Side-chain swaps in a minibinder against a DUF6916 protein

The starting design was a 64-residue minibinder whose three helices lay against the strands and adjoining loops of a DUF6916 domain-containing protein from Actinomycetota.

Target: MLDLGAATAADFLTHVGTAFARRDGTDLHLAAVTQHGPGAHREQFSLVFTTDADTLLPQGIQELSHPTLGDLALFLVPIGPGADGQHRYEAAFA

Starting binder: SNFRDVPEEEVAELVRRILRERFGITSPAYVEYFTKLLRGEAEEAPQTRRIRETLQDFIIELLR

This is the structural model for those sequences.
Amino acid sequence: MLDLGAATAADFLTHVGTAFARRDGTDLHLAAVTQHGPGAHREQFSLVFTTDADTLLPQGIQELSHPTLGDLALFLVPIGPGADGQHRYEAAFA
Amino acid sequence: SNFRDVPEEEVAELVRRILRERFGITSPAYVEYFTKLLRGEAEEAPQTRRIRETLQDFIIELLR
Repeated sequence: MLDLGAATAADFLTHVGTAFARRDGTDLHLAAVTQHGPGAHREQFSLVFTTDADTLLPQGIQELSHPTLGDLALFLVPIGPGADGQHRYEAAFA
Repeated sequence: SNFRDVPEEEVAELVRRILRERFGITSPAYVEYFTKLLRGEAEEAPQTRRIRETLQDFIIELLR
């Protein structure tokens, strides 16, 4: 199980393009990892997830499962649809 | 939740300032979330714990 309090962008970069399963709905796909540089306590980076599902998830904690990374509880913020109308969500790490 | 006796708008302004200055975060969604979190009105995710701890420490010092 990945320790999200200590996670780095490197922990996620090799998993771009893979699905993170939701127990209550459709999968989210990791579309991007954006590195913002060093911060006061840790590396600052963001994950962007996408989904083709029609339903917009509310802002909040989503419980996800990934075959390599294990179970993850991430606070996700909807950031508006992409060019193809896919819903997009951001998880900020700082 | 040590900040229930502080007006929510004052907590939010301090959260906004610290998130911007210390973490580079300007999204109103995070300001709202952490403001509620510090007031005991939201659930904490492991990913956000260190940010919340830092906010608590700085806000306590700023309100002293």

Binder Y30, Y33, Q47 and T48 gathered around target F75, with Y30 and Q47 also hydrogen-bonding to the target backbone. Binder F23 and I51 covered the target's terminal A94. All structures and outcomes here were computed, not measured in experiments.

1. The run began with A29G in helix 2, where alanine rested on target V77. Introducing it increased predicted affinity, and the variant became the reference, the design to beat. The glycine backbone hydrogen-bonded to target Q59, and binder S27 to target E90. Losing the methyl probably let the helix settle closer.

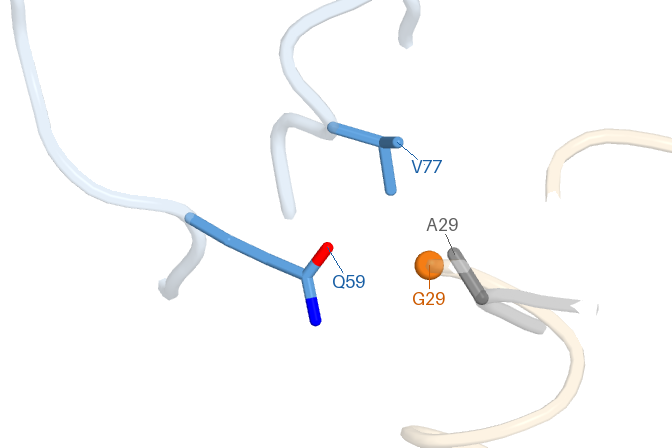
A29G beside target Q59 and V77, with the old side chain gray, the new residue orange and target residues blue. Here and below, any dashes link polar atoms that lie close in one sampled model; the text follows the consensus of the predictions, so the two can differ.

2. S27Y replaced the loop serine that had just bonded to target E90. It raised predicted affinity greatly and was kept. The tyrosine lay against target I79, while binder Y30 took over hydrogen bonding to E90. The binder seemingly gained a hydrophobic contact without leaving that carboxylate unpartnered.

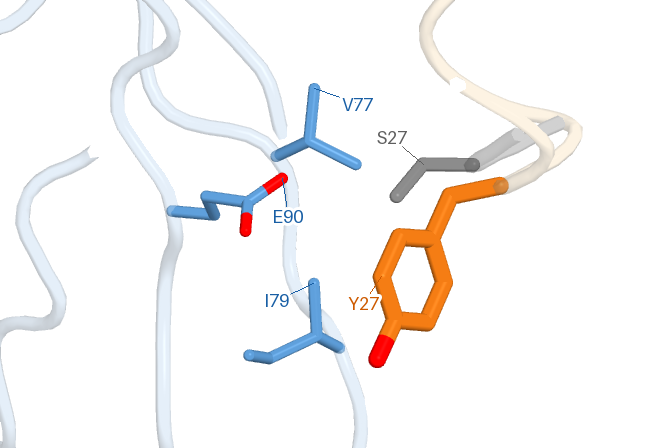
S27Y with target V77, I79 and E90.

3. R50F removed a helix 3 arginine that touched target H41 and hydrogen-bonded to the backbone of target G5. Incorporating it was predicted to reduce affinity sharply, so the reference stood. The ring met target H41, R42 and A94, but that packing apparently could not repay the loss of a polar side chain.

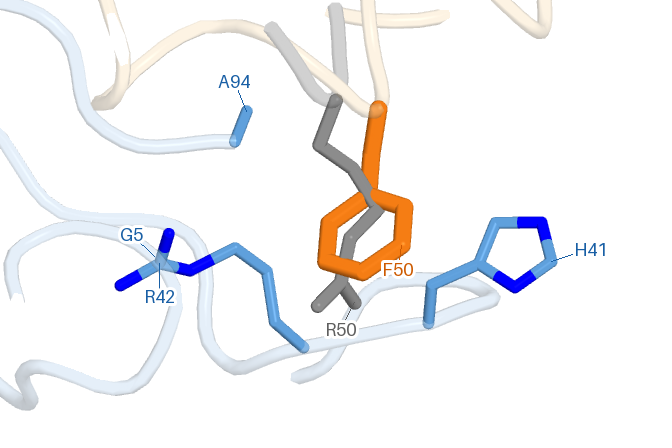
R50F with target G5, H41, R42 and A94.

4. T48V exchanged a hydroxyl for a methyl where helix 3 leaned on target F75. In the model it disfavored complex formation, and it was dropped. Valine lost that contact and only grazed target A92, while binder Y30 lost its bond to the target E90 backbone. The hydroxyl may have helped position the helix.

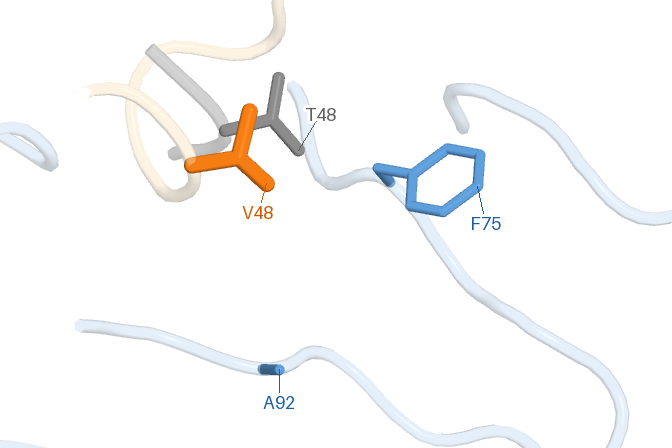
T48V with target F75 and A92.

5. Y33M replaced the helix 2 tyrosine lying against target F75. Predicted binding worsened severely, and tyrosine stayed. The variant could not be placed reliably on the target, so I can only suspect that F75 needed a flat, rigid neighbor.

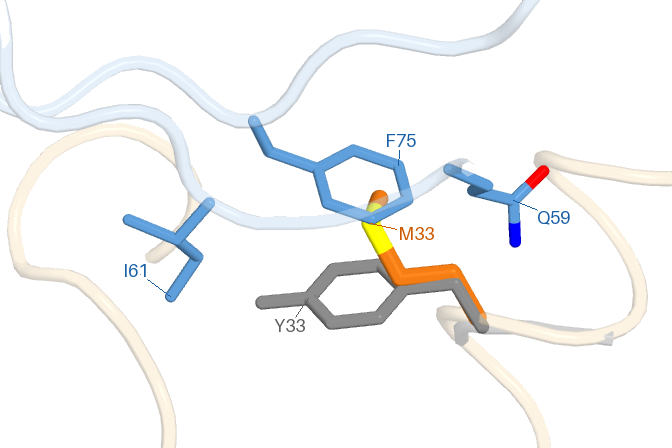
Y33M laid onto the earlier design's pose, with target Q59, I61 and F75.

6. F23L trimmed a helix 1 residue that touched target Q44 and A94 and bonded to Q44 through its backbone. In a word, the prediction was better, and this became the reference. Leucine kept only A94, but binder I25, Y27 and Y30 gained packing against target A92, E90 and F75, respectively. The smaller side chain perhaps let its neighbors seat more snugly.

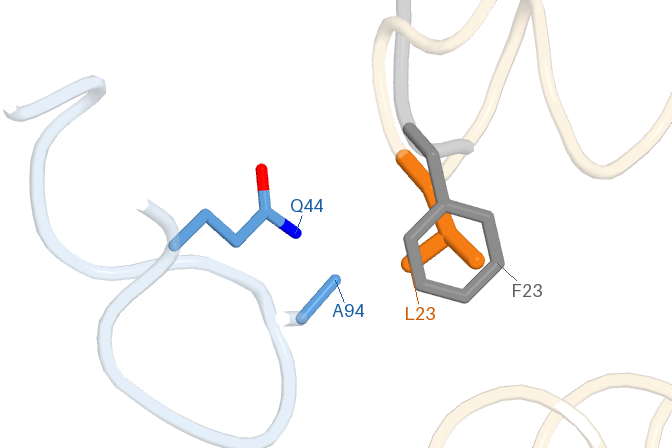
F23L with target Q44 and A94.

7. I51M altered the helix 3 isoleucine covering target A92 and A94. The swap decreased computed affinity and was set aside. Methionine reached the same alanines, but binder I25 slipped off target A92, and binder Y27 and Y30 stopped packing against target E90. Isoleucine's compact, branched shape probably fitted better.

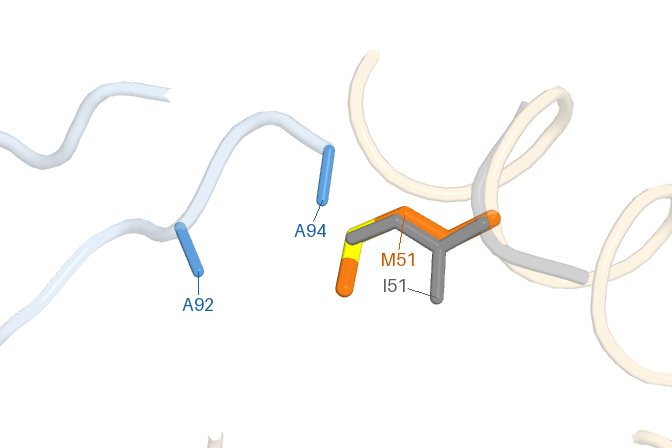
I51M with target A92 and A94.

8. I51K put a charge at the same position, over target A92 and A94. It lowered predicted affinity steeply, leaving the reference in place. No dependable bound arrangement emerged. Presumably these alanines offered nothing to compensate for stripping water from a lysine.

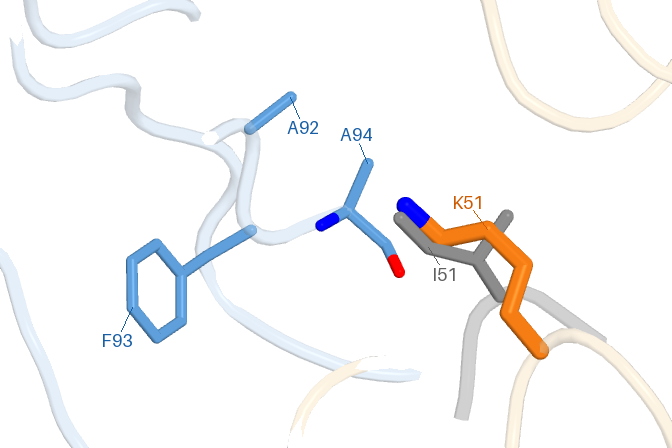
I51K with target A92, F93 and A94.

9. A45F enlarged the loop alanine that touched target I61. Incorporating it cut modelled affinity heavily, and it was discarded. The ring found no partner beyond I61, while binder E43 lost that residue and binder Q47 lost target L4 and L74. Its bulk may have pried this stretch away.

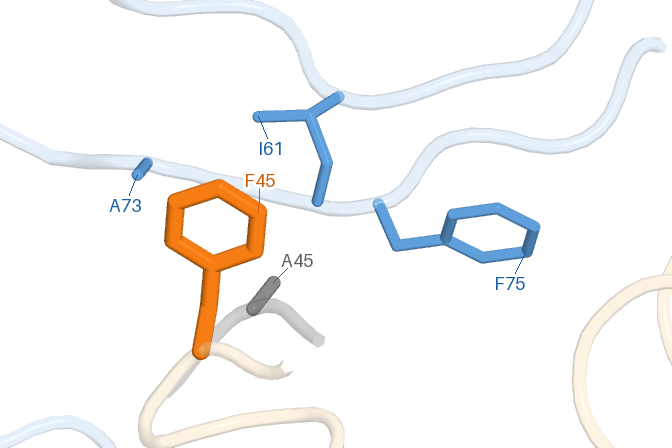
A45F with target I61, A73 and F75.

10. A45V put a branched side chain in place of that alanine beside target I61. It was predicted to favor complex formation and was carried forward. Valine spanned target I61 and A73, and binder R50 gained a bond to the target H41 backbone, although binder Q47 again lost target L4. There seemed to be room for modest growth only.

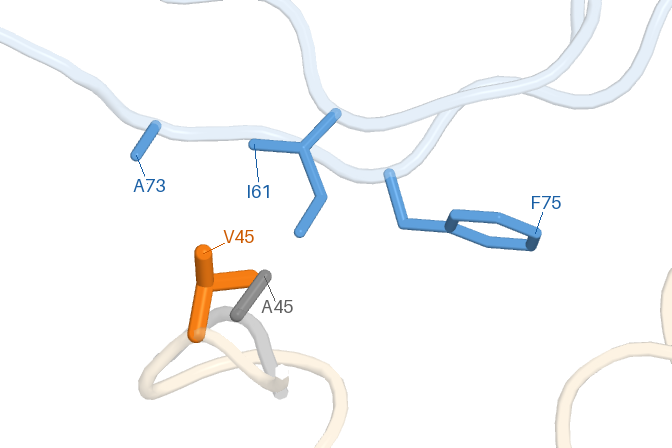
A45V with target I61, A73 and F75.

11. D5N neutralized a binder loop aspartate that had no lasting contact with the target. Predicted binding held about level, and the reference was retained. Asparagine found no steady partner either, which probably explains the indifference.

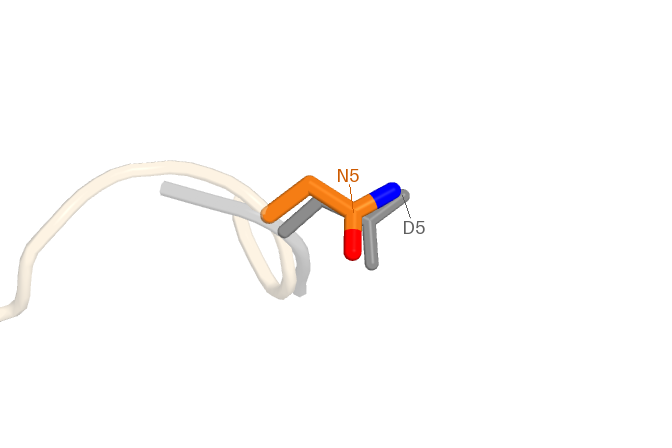
D5N, with no target residue near enough to draw.

12. Q47K replaced the helix 3 glutamine that nestled against target L74 and F93 and hydrogen-bonded to the backbone of target F75 and A92. The computed verdict was much worse, so glutamine stayed. The complex could not be modelled with confidence. An amide both donates and accepts hydrogen bonds, whereas lysine only donates and would likely bury a charge here.

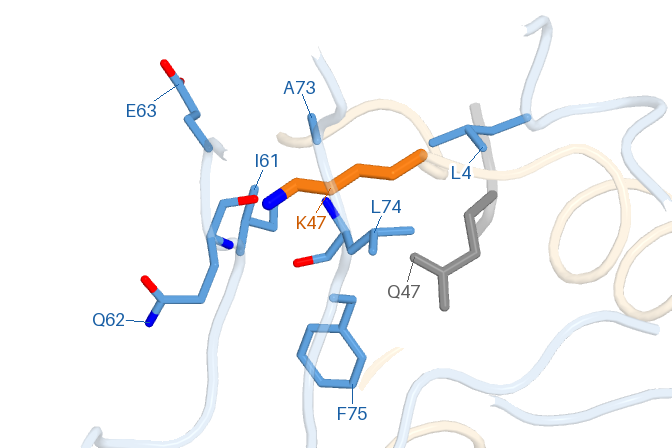
Q47K laid onto the earlier design's pose, near target residues including I61, L74 and F75.

13. G29T added a side chain to the helix 2 glycine whose backbone bonded to target Q59. Introducing it decreased predicted affinity, and it was not kept. Threonine both touched and hydrogen-bonded to Q59, so the contacts alone do not explain the loss. It may have hindered the backbone's close approach.

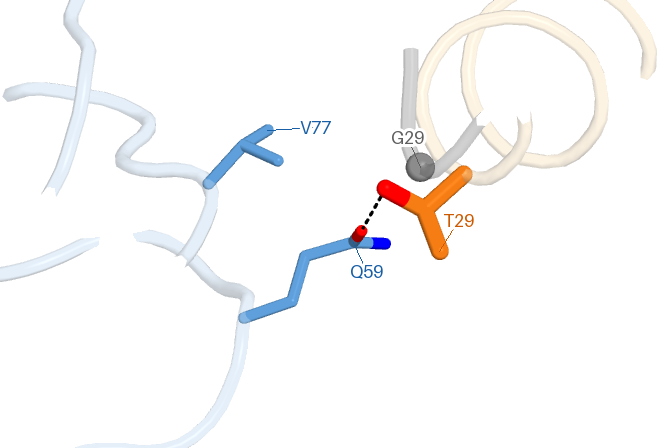
G29T with target Q59 and V77.

14. D57R reversed the charge of a helix 3 residue that only brushed target H41. It left expected affinity roughly unchanged and was not adopted. Arginine made no persistent contact. Binder V45 lost target A73, and binder R50 and T54 lost contacts with target H41, with no evident reason why this cost so little.

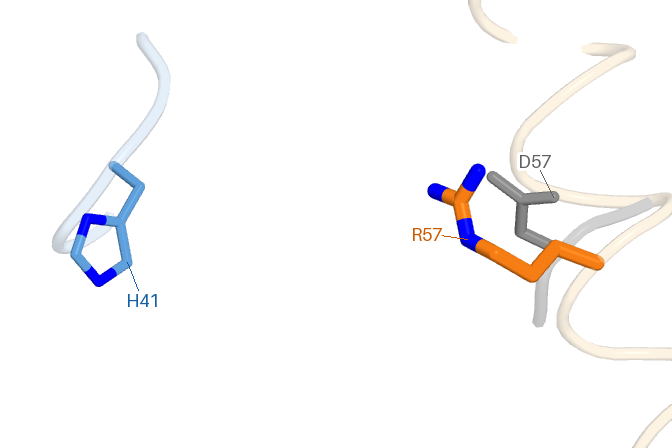
D57R with target H41.

15. G29A restored the original alanine in place of the glycine bonded to target Q59. The model had it disfavoring complex formation, so glycine remained. Alanine touched target Q59 and V77 but lacked the backbone bond, and binder Y30 lost its packing against target E90. As in step 1, even a methyl seemed to get in the way.

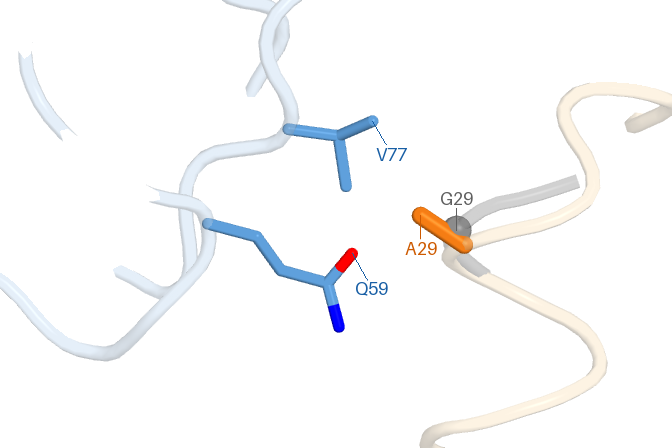
G29A with target Q59 and V77.

16. Q47M substituted a nonpolar chain of similar length for the glutamine bonded to the target backbone at F75 and A92. Predicted binding worsened drastically, and the reference stood. No trustworthy placement was found. Since neutral methionine and charged lysine both fared badly, the missing amide was the likely common cause.

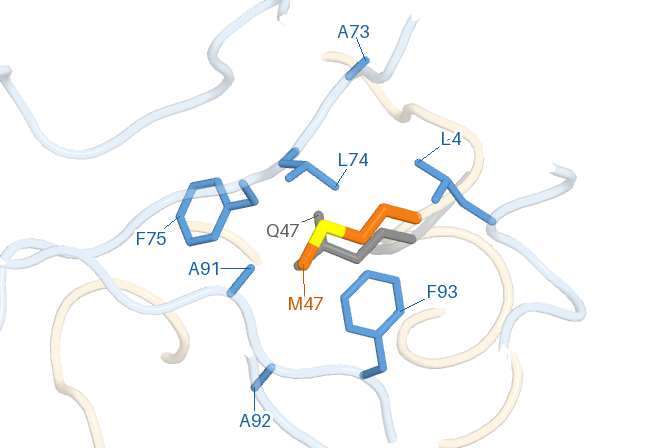
Q47M near target residues including L74, F75, A92 and F93.

The best design came from step 10 and combined F23L, S27Y, A29G and A45V. It was predicted to bind far better than the start, with a confidently modelled interface.

Final binder: SNFRDVPEEEVAELVRRILRERLGITYPGYVEYFTKLLRGEAEEVPQTRRIRETLQDFIIELLR

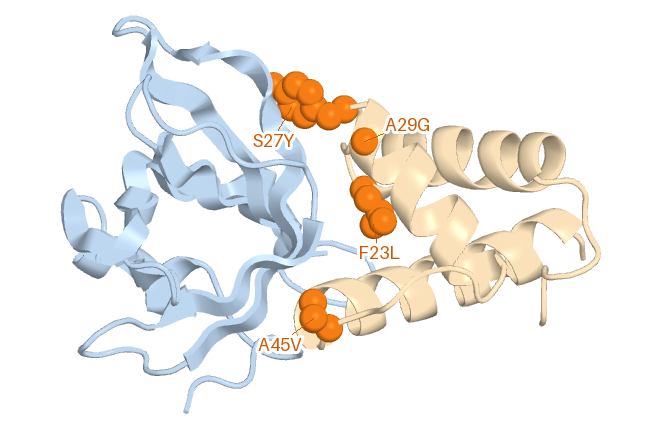
The final complex, with the target pale blue, the binder pale orange and side chains that differ from the start as orange spheres.

Against this target, the predictions favor glutamine at binder position 47, bonding to the target backbone at F75 and A92, with binder Y30, Y33 and T48 surrounding the F75 ring. They favor tyrosine at binder 27 to reach target I79, glycine at 29 beside target Q59, and arginine over phenylalanine at 50 by the target's H41 loop. Medium-sized aliphatic side chains suit the remaining patches: binder L23 and I51 over target A94, and binder V45 against target I61 and A73. On the binder, they argue against a side chain at 29, methionine at 33, a bulky ring at 45, losing the amide at 47, valine at 48, and a flexible or charged chain at 51.